The target is a ParE-like toxin domain-containing protein.

Target sequence: MRSAVLPSFWTRYRELTKEIRQSARKAYKLWAENPFHPSLHFKCINNEEAIWSVRITRGYRALGILEKDTVTWFWIGSHDDYEHFFG

Starting nanobody (VHH) binder, numbered sequentially along the chain: EVQLVESGGGVVQPGGSLRLSCAASGFTLSTGLSYWYRQAAGIERELIARIFEFGETGYVDSVKGRFTISRDNSENTMYLQMNSLRAEDTGLYYCAKILRNPDTGGLLTIWGQGTLVTVSS

Computed backbone of the complex, before any changes:
């Protein structure tokens, strides 16, 4: 499974603490090895737009669009950020 | 009340252009993800374009290079510029937005009523 990353993701990534950024890198490395590793909770959260969520830590997640065999990561943030992002 | 209202559809000859508008009320288009879909008779709705929070765009292959999605956050309005139109582009065009349902926590898609585009010679 391949990966692409949008500027929107990096903009939000840069606002994270060092500790969360380290967790994000660790989660990405694991995802690249095995996207369906149980600790990642990589799952579809909206079928119409093919939005998938991956767990970074207990309180943080990343979102991507899965098309064919590529995930395009467009967002990362806390649970509170997630609620504000979708309204 | 949340609402999306499409406009700008019409009849155009092959090779022509149209610009569709999608005005949002009750929420902002600047956050989350916003989309254009189309539906030809007898076919399921098809995603054709999307725009991300900071302006990144994506298109289905059949419209790449011909259609351009854009957003004006100050007018809370999204656009679809359609160039080099073909007969197969005929259909009902919808804008769409994903919002979180505060009562259930799930994601909901908000649809407009659609604007008809007919490409005929």
């Amino acid at each position: 499974m391949r990966s692409a990353v949008l500027p929107s993701f990096w903009t939000r990534y840069r606002e994270l603490t060092k500790e969360i950024r380290q967790s994000a890198r660790k989660a990405y490395k694991l995802w690249a090895e095995n996207p369906f590793h149980p600790s990642l909770h990589f799952k579809c959260i909206n079928n119409e737009e093919a939005i998938w969520s991956v767990r970074i830590t207990r309180g943080y997640r990343a979102l991507g669009i899965l098309e064919k065999d590529t995930v395009t990561w467009f967002w990362i943030g806390s649970h509170d950020d997630y609620e504000h992002f979708f309204g | 009340e949340v609402q999306l209202v499409e406009s700008g559809g019409g009849v155009v000859q092959p090779g022509g252009s149209l610009r569709l508008s999608c005005a949002a009320s009750g929420f902002t288009l600047s956050t989350g993800l916003s989309y254009w879909y189309r539906q030809a008779a007898g076919i399921e709705r098809e995603l054709i374009a999307r725009i991300f929070e900071f302006g990144e765009t994506g298109y289905v292959d059949s419209v790449k290079g011909r259609f351009t999605i854009s957003r004006d956050n100050s007018e809370n309005t999204m656009y679809l510029q359609m160039n080099s139109l073909r007969a197969e582009d005929t259909g009902l065009y919808y804008c769409a937005k994903i919002l979180r349902n505060p009562d259930t926590g799930g994601l909901l898609t908000i649809w407009g009523q659609g604007t008809l585009v007919t490409v005929s010679s």

All structures and binding effects here are computed rather than measured, so they may be mistaken.

## Step 1: F54N

Binder F54, in CDR2, rests against target S8 and T11, and its backbone hydrogen-bonds to S8. What does F54N do to the starting design?

It brings a predicted loss, so the start remains the running best. N54 still touches S8, but the T11 contact and the hydrogen bond disappear, as does a salt bridge from binder R50 to target E49. The small amide probably covers this helical patch less well than a ring.

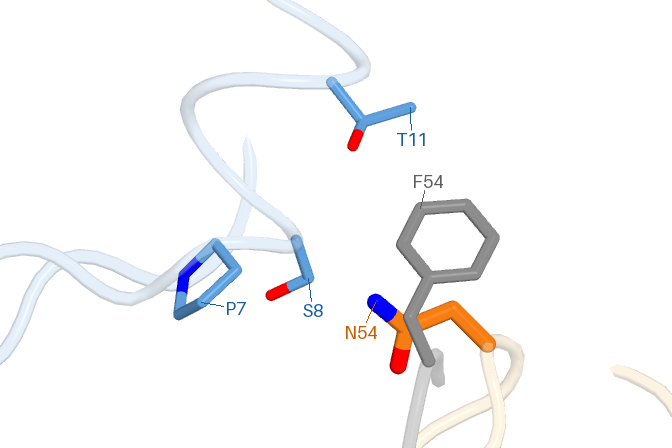
F54N beside target P7, S8 and T11, with the old side chain gray, the new one orange and target residues blue. In every panel, a dashed line is a polar contact in that particular model; the text follows the consensus of the predictions, so the two can differ.

## Step 2: T31F

In CDR1, binder T31 only grazes target F85. How does T31F fare?

The result is a predicted loss. F31 merely brushes target H84 and F85, so the ring adds little packing. New contacts appear elsewhere, including binder L33 with target F85, and the contacts do not explain the loss.

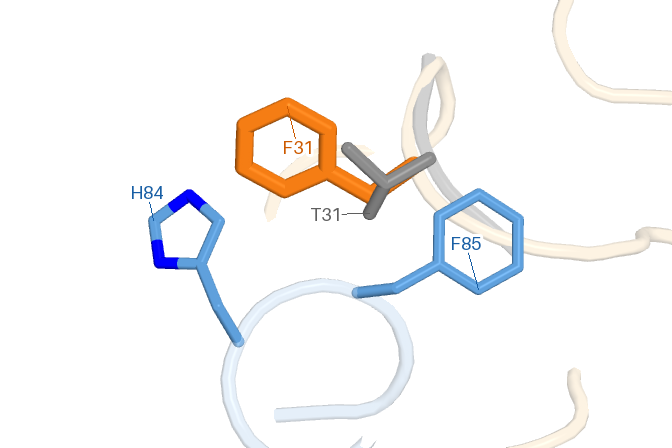
T31F near target H84 and F85.

## Step 3: G32H

Binder G32, in CDR1, shares a backbone-to-backbone hydrogen bond with target F85. What happens when G32H adds a side chain?

Predicted binding is about the same, and the mutation is not kept. H32 also hydrogen-bonds to the backbone of F85, while the binder's CDR3 picks up contacts with target Y82 and N46. Glycine therefore seems dispensable here, though histidine offers no clear advantage.

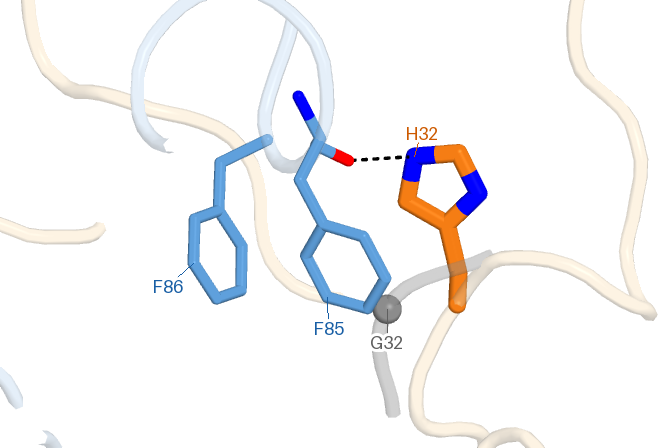
G32H with target F85 and F86.

## Step 4: E53Y

Binder E53, in CDR2, forms a salt bridge with target R12 and lies against target F85. What follows from E53Y?

A predicted loss follows. Y53 keeps the F85 contact but has no negative charge to pair with R12, which is the likely cost. The backbone hydrogen bond between binder G32 and target F85 also goes.

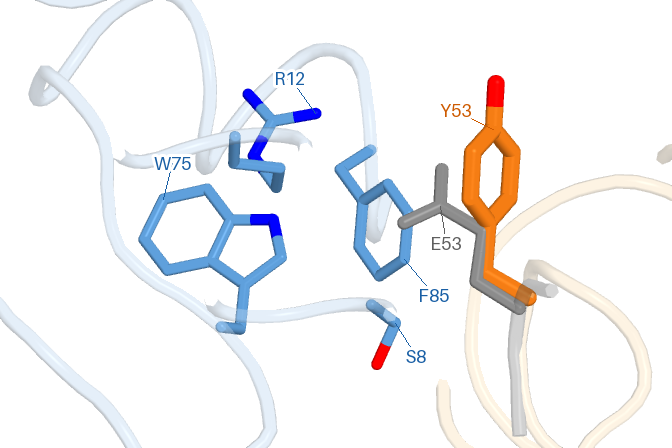
E53Y among target S8, R12, W75 and F85.

## Step 5: L33W

Binder L33, in CDR1, nestles against the hydrophobic target residues I51 and F74. How does the design respond to L33W?

It suffers a large predicted loss. The variant cannot be placed reliably on the target, so its contacts are unknown. One plausible reading is that tryptophan, although hydrophobic, is too bulky for the space leucine occupies.

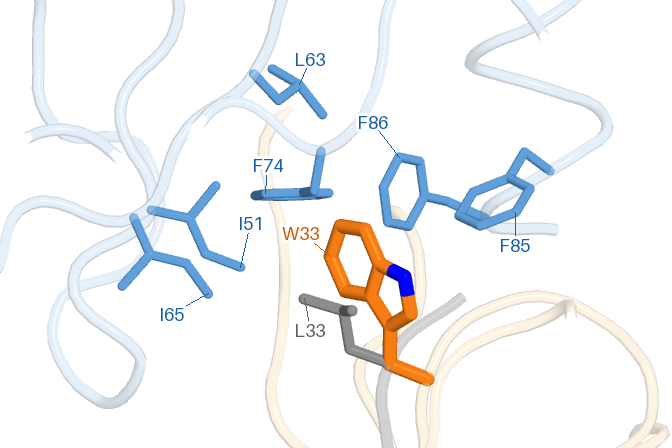
L33W with target I51, L63, I65, F74, F85 and F86.

## Step 6: T31Y

The running best still has T31 in CDR1, in faint contact with target F85. What is the effect of T31Y?

The prediction hardly moves, and threonine stays. Y31 skims target H84 and F85. Binder G32 loses its backbone bond to F85, while CDR3 gains contacts with target Y82 and N46. Neither ring tried at position 31 packs closely, and the contacts leave it unclear why tyrosine is tolerated when phenylalanine is not.

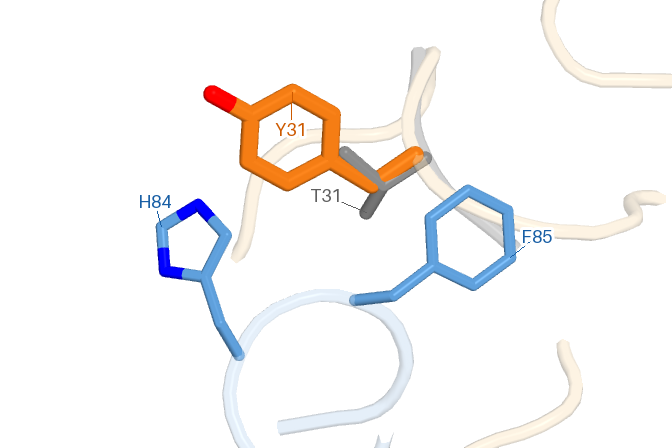
T31Y next to target H84 and F85.

## Step 7: Y35K

Binder Y35, in CDR1, leans on target E49. What comes of Y35K, which puts a positive charge beside that acid?

The mutation gives a predicted loss. K35 touches E49 and forms a salt bridge with it, but binder R50 loses its own bridge to E49. Lysine may simply exchange one ion pair for another while giving up the broad surface of the ring.

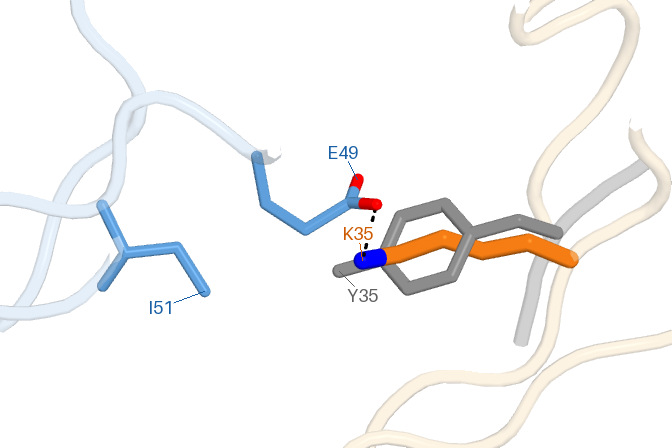
Y35K alongside target E49 and I51.

## Step 8: R50S

Binder R50, in CDR2, makes salt bridges with target E49 and E67 and lies along target I65. Where does R50S leave the design?

It falls behind the running best, a predicted loss. S50 has no lasting contact with the target, and added packing by binder L33 and L107 does not compensate. Arginine probably suits this site because it combines a long reach with a charge that complements the nearby acids.

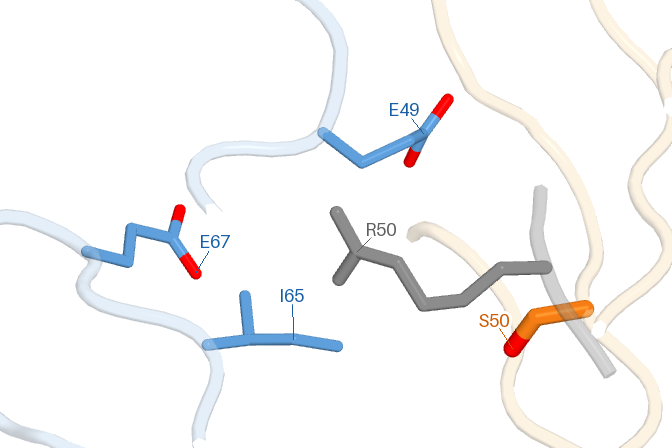
R50S with target E49, I65 and E67.

## Step 9: R100E

In CDR3, binder R100 sits against target Y82, E83 and F86, with a salt bridge to E83 and a backbone-to-backbone hydrogen bond to F86. What does the charge reversal R100E do?

Reversing the charge produces a predicted loss. E100 retains the packing and the backbone bond, but now holds a negative charge close to E83. Repulsion in place of attraction is the likely cause, although the bridge from binder R50 to target E49 is lost too.

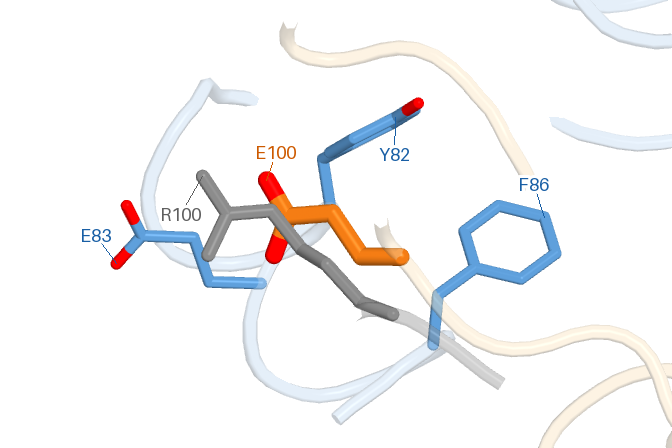
R100E near target Y82, E83 and F86.

## Step 10: L33R

Binder L33 contacts target I51 and F74 from CDR1. How does L33R compare with the running best?

The predicted loss is large. No dependable model of the bound variant emerges, so new contacts cannot be assigned. A long, charged side chain would presumably be costly to bury against this nonpolar surface.

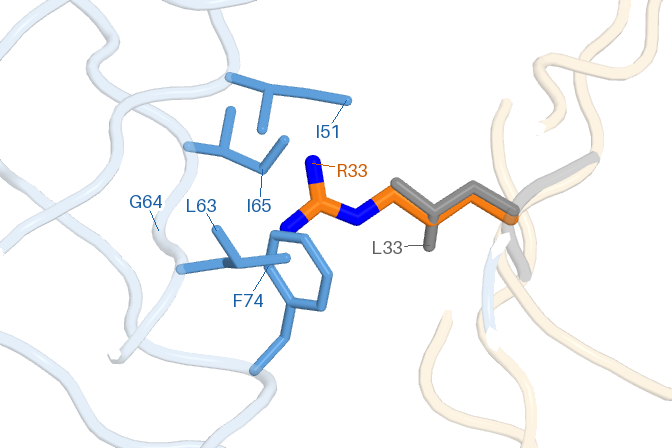
L33R, laid onto the earlier design's pose, with target I51, L63, G64, I65 and F74.

## Step 11: I98L

Binder I98, in CDR3, touches target E49 and F86. What happens with I98L, which moves the side chain's branch point?

This is a predicted gain, and I98L is carried forward in the new running best. L98 keeps those contacts and also reaches target I51, while binder L33 now meets target F85 and F86. Because leucine and isoleucine are the same size, the benefit probably comes from a shape that fits the hydrophobic cluster better.

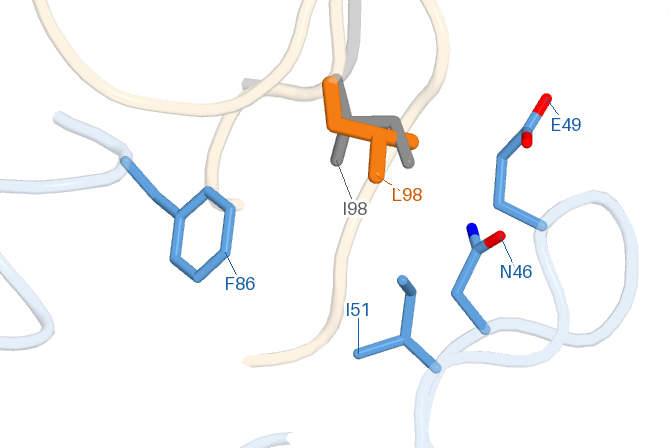
I98L among target N46, E49, I51 and F86.

## Step 12: R100E alongside L98

With L98 in place, binder R100 still contacts target Y82, E83 and F86 and pairs with the charge of E83. How does R100E fare in this setting?

Again there is a predicted loss. E100 preserves the packing and the backbone bond to F86, but sits near the like charge of E83. Binder E56 also loses touch with target L6, and new contacts by binder L47 and L107 do not rescue the variant. The same outcome in both settings supports the charge explanation.

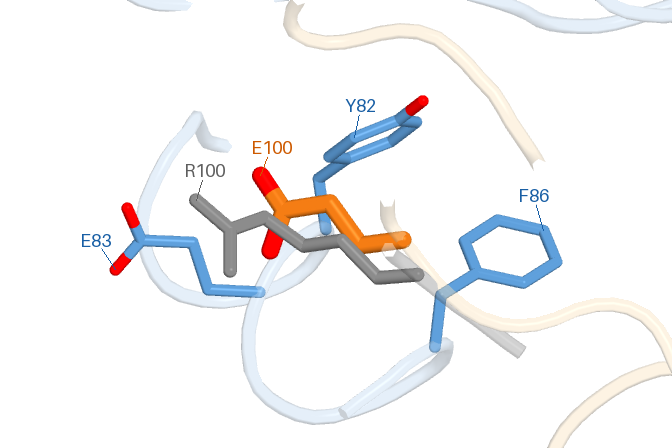
R100E beside target Y82, E83 and F86.

## Step 13: F52V

Binder F52, in CDR2, lies across target L6, I65 and F74. What is the consequence of F52V?

A large predicted loss results. V52 reaches only F74, giving up L6 and I65. Hydrophobic character alone seems insufficient here, and the span of the ring is probably what ties these target residues together at the interface.

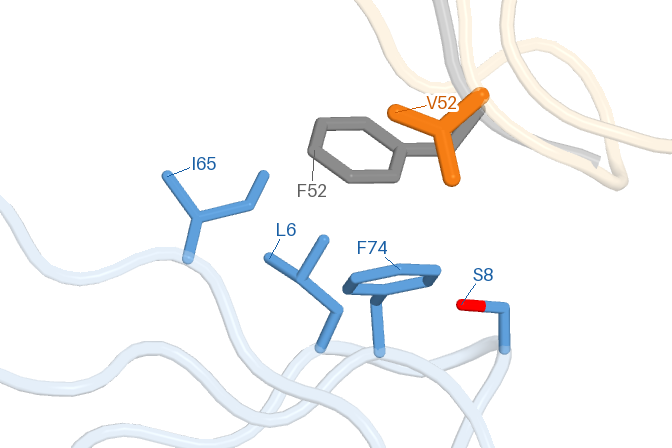
F52V with target L6, S8, I65 and F74.

## Step 14: L33E

In the running best, CDR1 residue L33 meets target F74, F85 and F86. What does L33E bring?

It brings a large predicted loss. E33 keeps only F74, and binder G32 loses its backbone bond to target F85. An acid is probably a poor match for these aromatic neighbours. Taken with L33W and L33R, this suggests that the site needs a side chain both nonpolar and moderate in size.

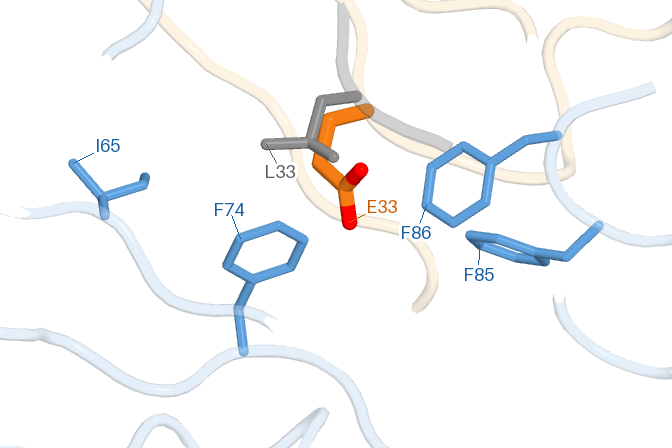
L33E near target I65, F74, F85 and F86.

## Step 15: G58Y

Binder G58, in CDR2, makes no persistent contact with the target. How does G58Y affect the design?

The mutation yields a predicted gain and joins I98L in the running best. Y58 has no stable target contact either, and binder L33 loses its contact with target F85, so the contacts do not account for the gain. An indirect effect on the shape or rigidity of CDR2 is possible, but speculative.

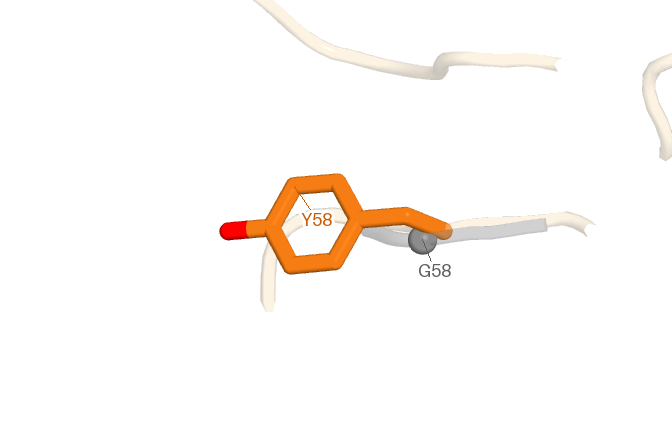
G58Y, with no target residue close enough to be drawn.

## Step 16: E53F

Binder E53 still pairs with target R12 and rests on target F85. What does E53F do at this CDR2 position?

Here the design takes a large predicted loss. F53 touches target S8 and F85, but the R12 salt bridge is gone. Binder G32 loses its backbone bond to F85, and binder L98 parts from target F86. As with E53Y, a ring seems unable to replace the charge pair. The two steps start from different designs, so the steeper loss cannot be pinned on the missing hydroxyl.

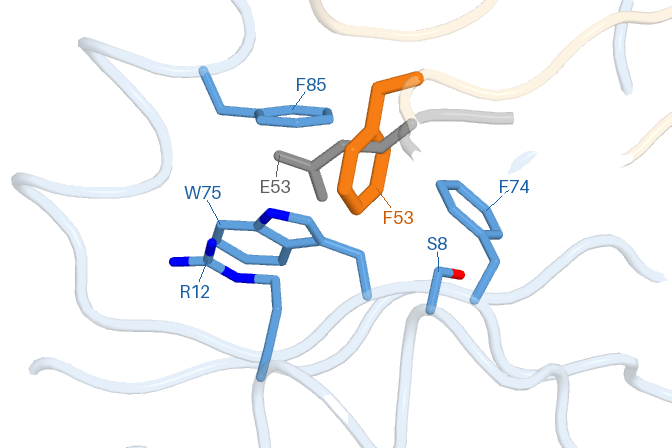
E53F among target S8, R12, F74, W75 and F85.

## Step 17: E56S

Binder E56, in CDR2, runs along target L6, P7 and S8, hydrogen-bonding to the backbone and side chain of S8. What is the outcome of E56S?

Predicted binding is essentially level, and the running best keeps E56. S56 makes only glancing contact with those residues, while binder L33 gains packing with target F85, and binder E53 with target R12. Those shifts may compensate, or the hydrogen bonds may be worth little more than the bonds to water that replace them.

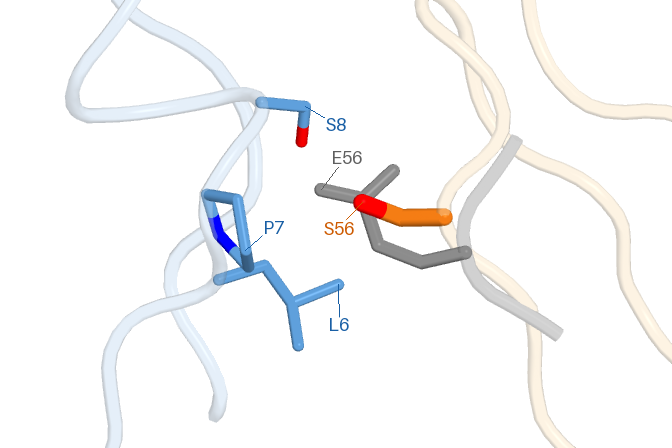
E56S alongside target L6, P7 and S8.

## Step 18: R50W

In the running best, CDR2 residue R50 lies against target I65 and forms a salt bridge with target E67. How does R50W turn out?

It ends in a large predicted loss, so arginine stays. W50 keeps the I65 contact but cannot form the bridge to E67. Binder T31 also loses its contacts with target F85, and binder E56 its contact with target L6, despite new hydrogen bonds elsewhere to target E48 and E49. Together with R50S, this points to the value of the positive charge, and tryptophan's bulk may disturb the fit further.

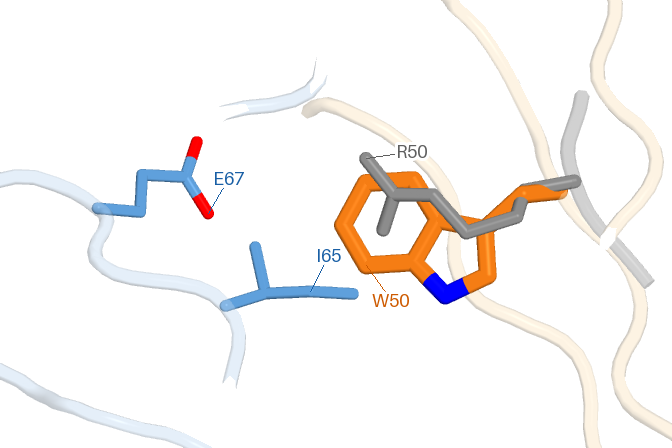
R50W next to target I65 and E67.

## The resulting design

The best design overall carries I98L and G58Y. It shows a large predicted gain over the start, and its interface is modelled with confidence.

Final sequence: EVQLVESGGGVVQPGGSLRLSCAASGFTLSTGLSYWYRQAAGIERELIARIFEFGETYYVDSVKGRFTISRDNSENTMYLQMNSLRAEDTGLYYCAKLLRNPDTGGLLTIWGQGTLVTVSS

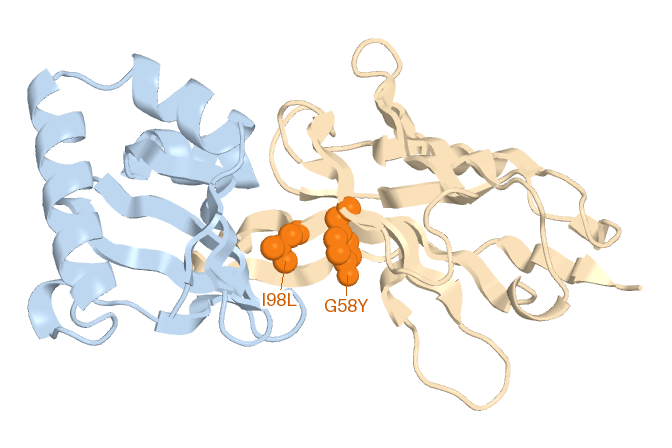
The whole final complex, with the target pale blue, the binder pale orange and the side chains changed by I98L and G58Y as orange spheres.

## What this target wants from a binder

The predictions favor a closely fitted hydrophobic centre. That means leucine at binder position 33 against target F74, a broad aromatic ring at 52 across target L6, I65 and F74, and leucine over isoleucine at 98 beside target I51 and F86. Rings are also preferred to the alternatives tried at binder 54, over target S8 and T11, and at binder 35, beside target E49.

Around that centre, they favor complementary charges: binder R50 with target E67, binder E53 with target R12, and binder R100 with target E83. Tyrosine is preferred to glycine at binder 58, for reasons the contacts do not reveal. The binder tolerates G32H, T31Y and E56S without clear benefit, whereas T31F is disfavored.

The changes to avoid most, by these predictions, are charge or great bulk at binder 33, shrinking 52 to valine, and replacing the charged residue at 50 or 53 with a ring. An acid at binder 100, facing target E83, is also predicted to weaken binding.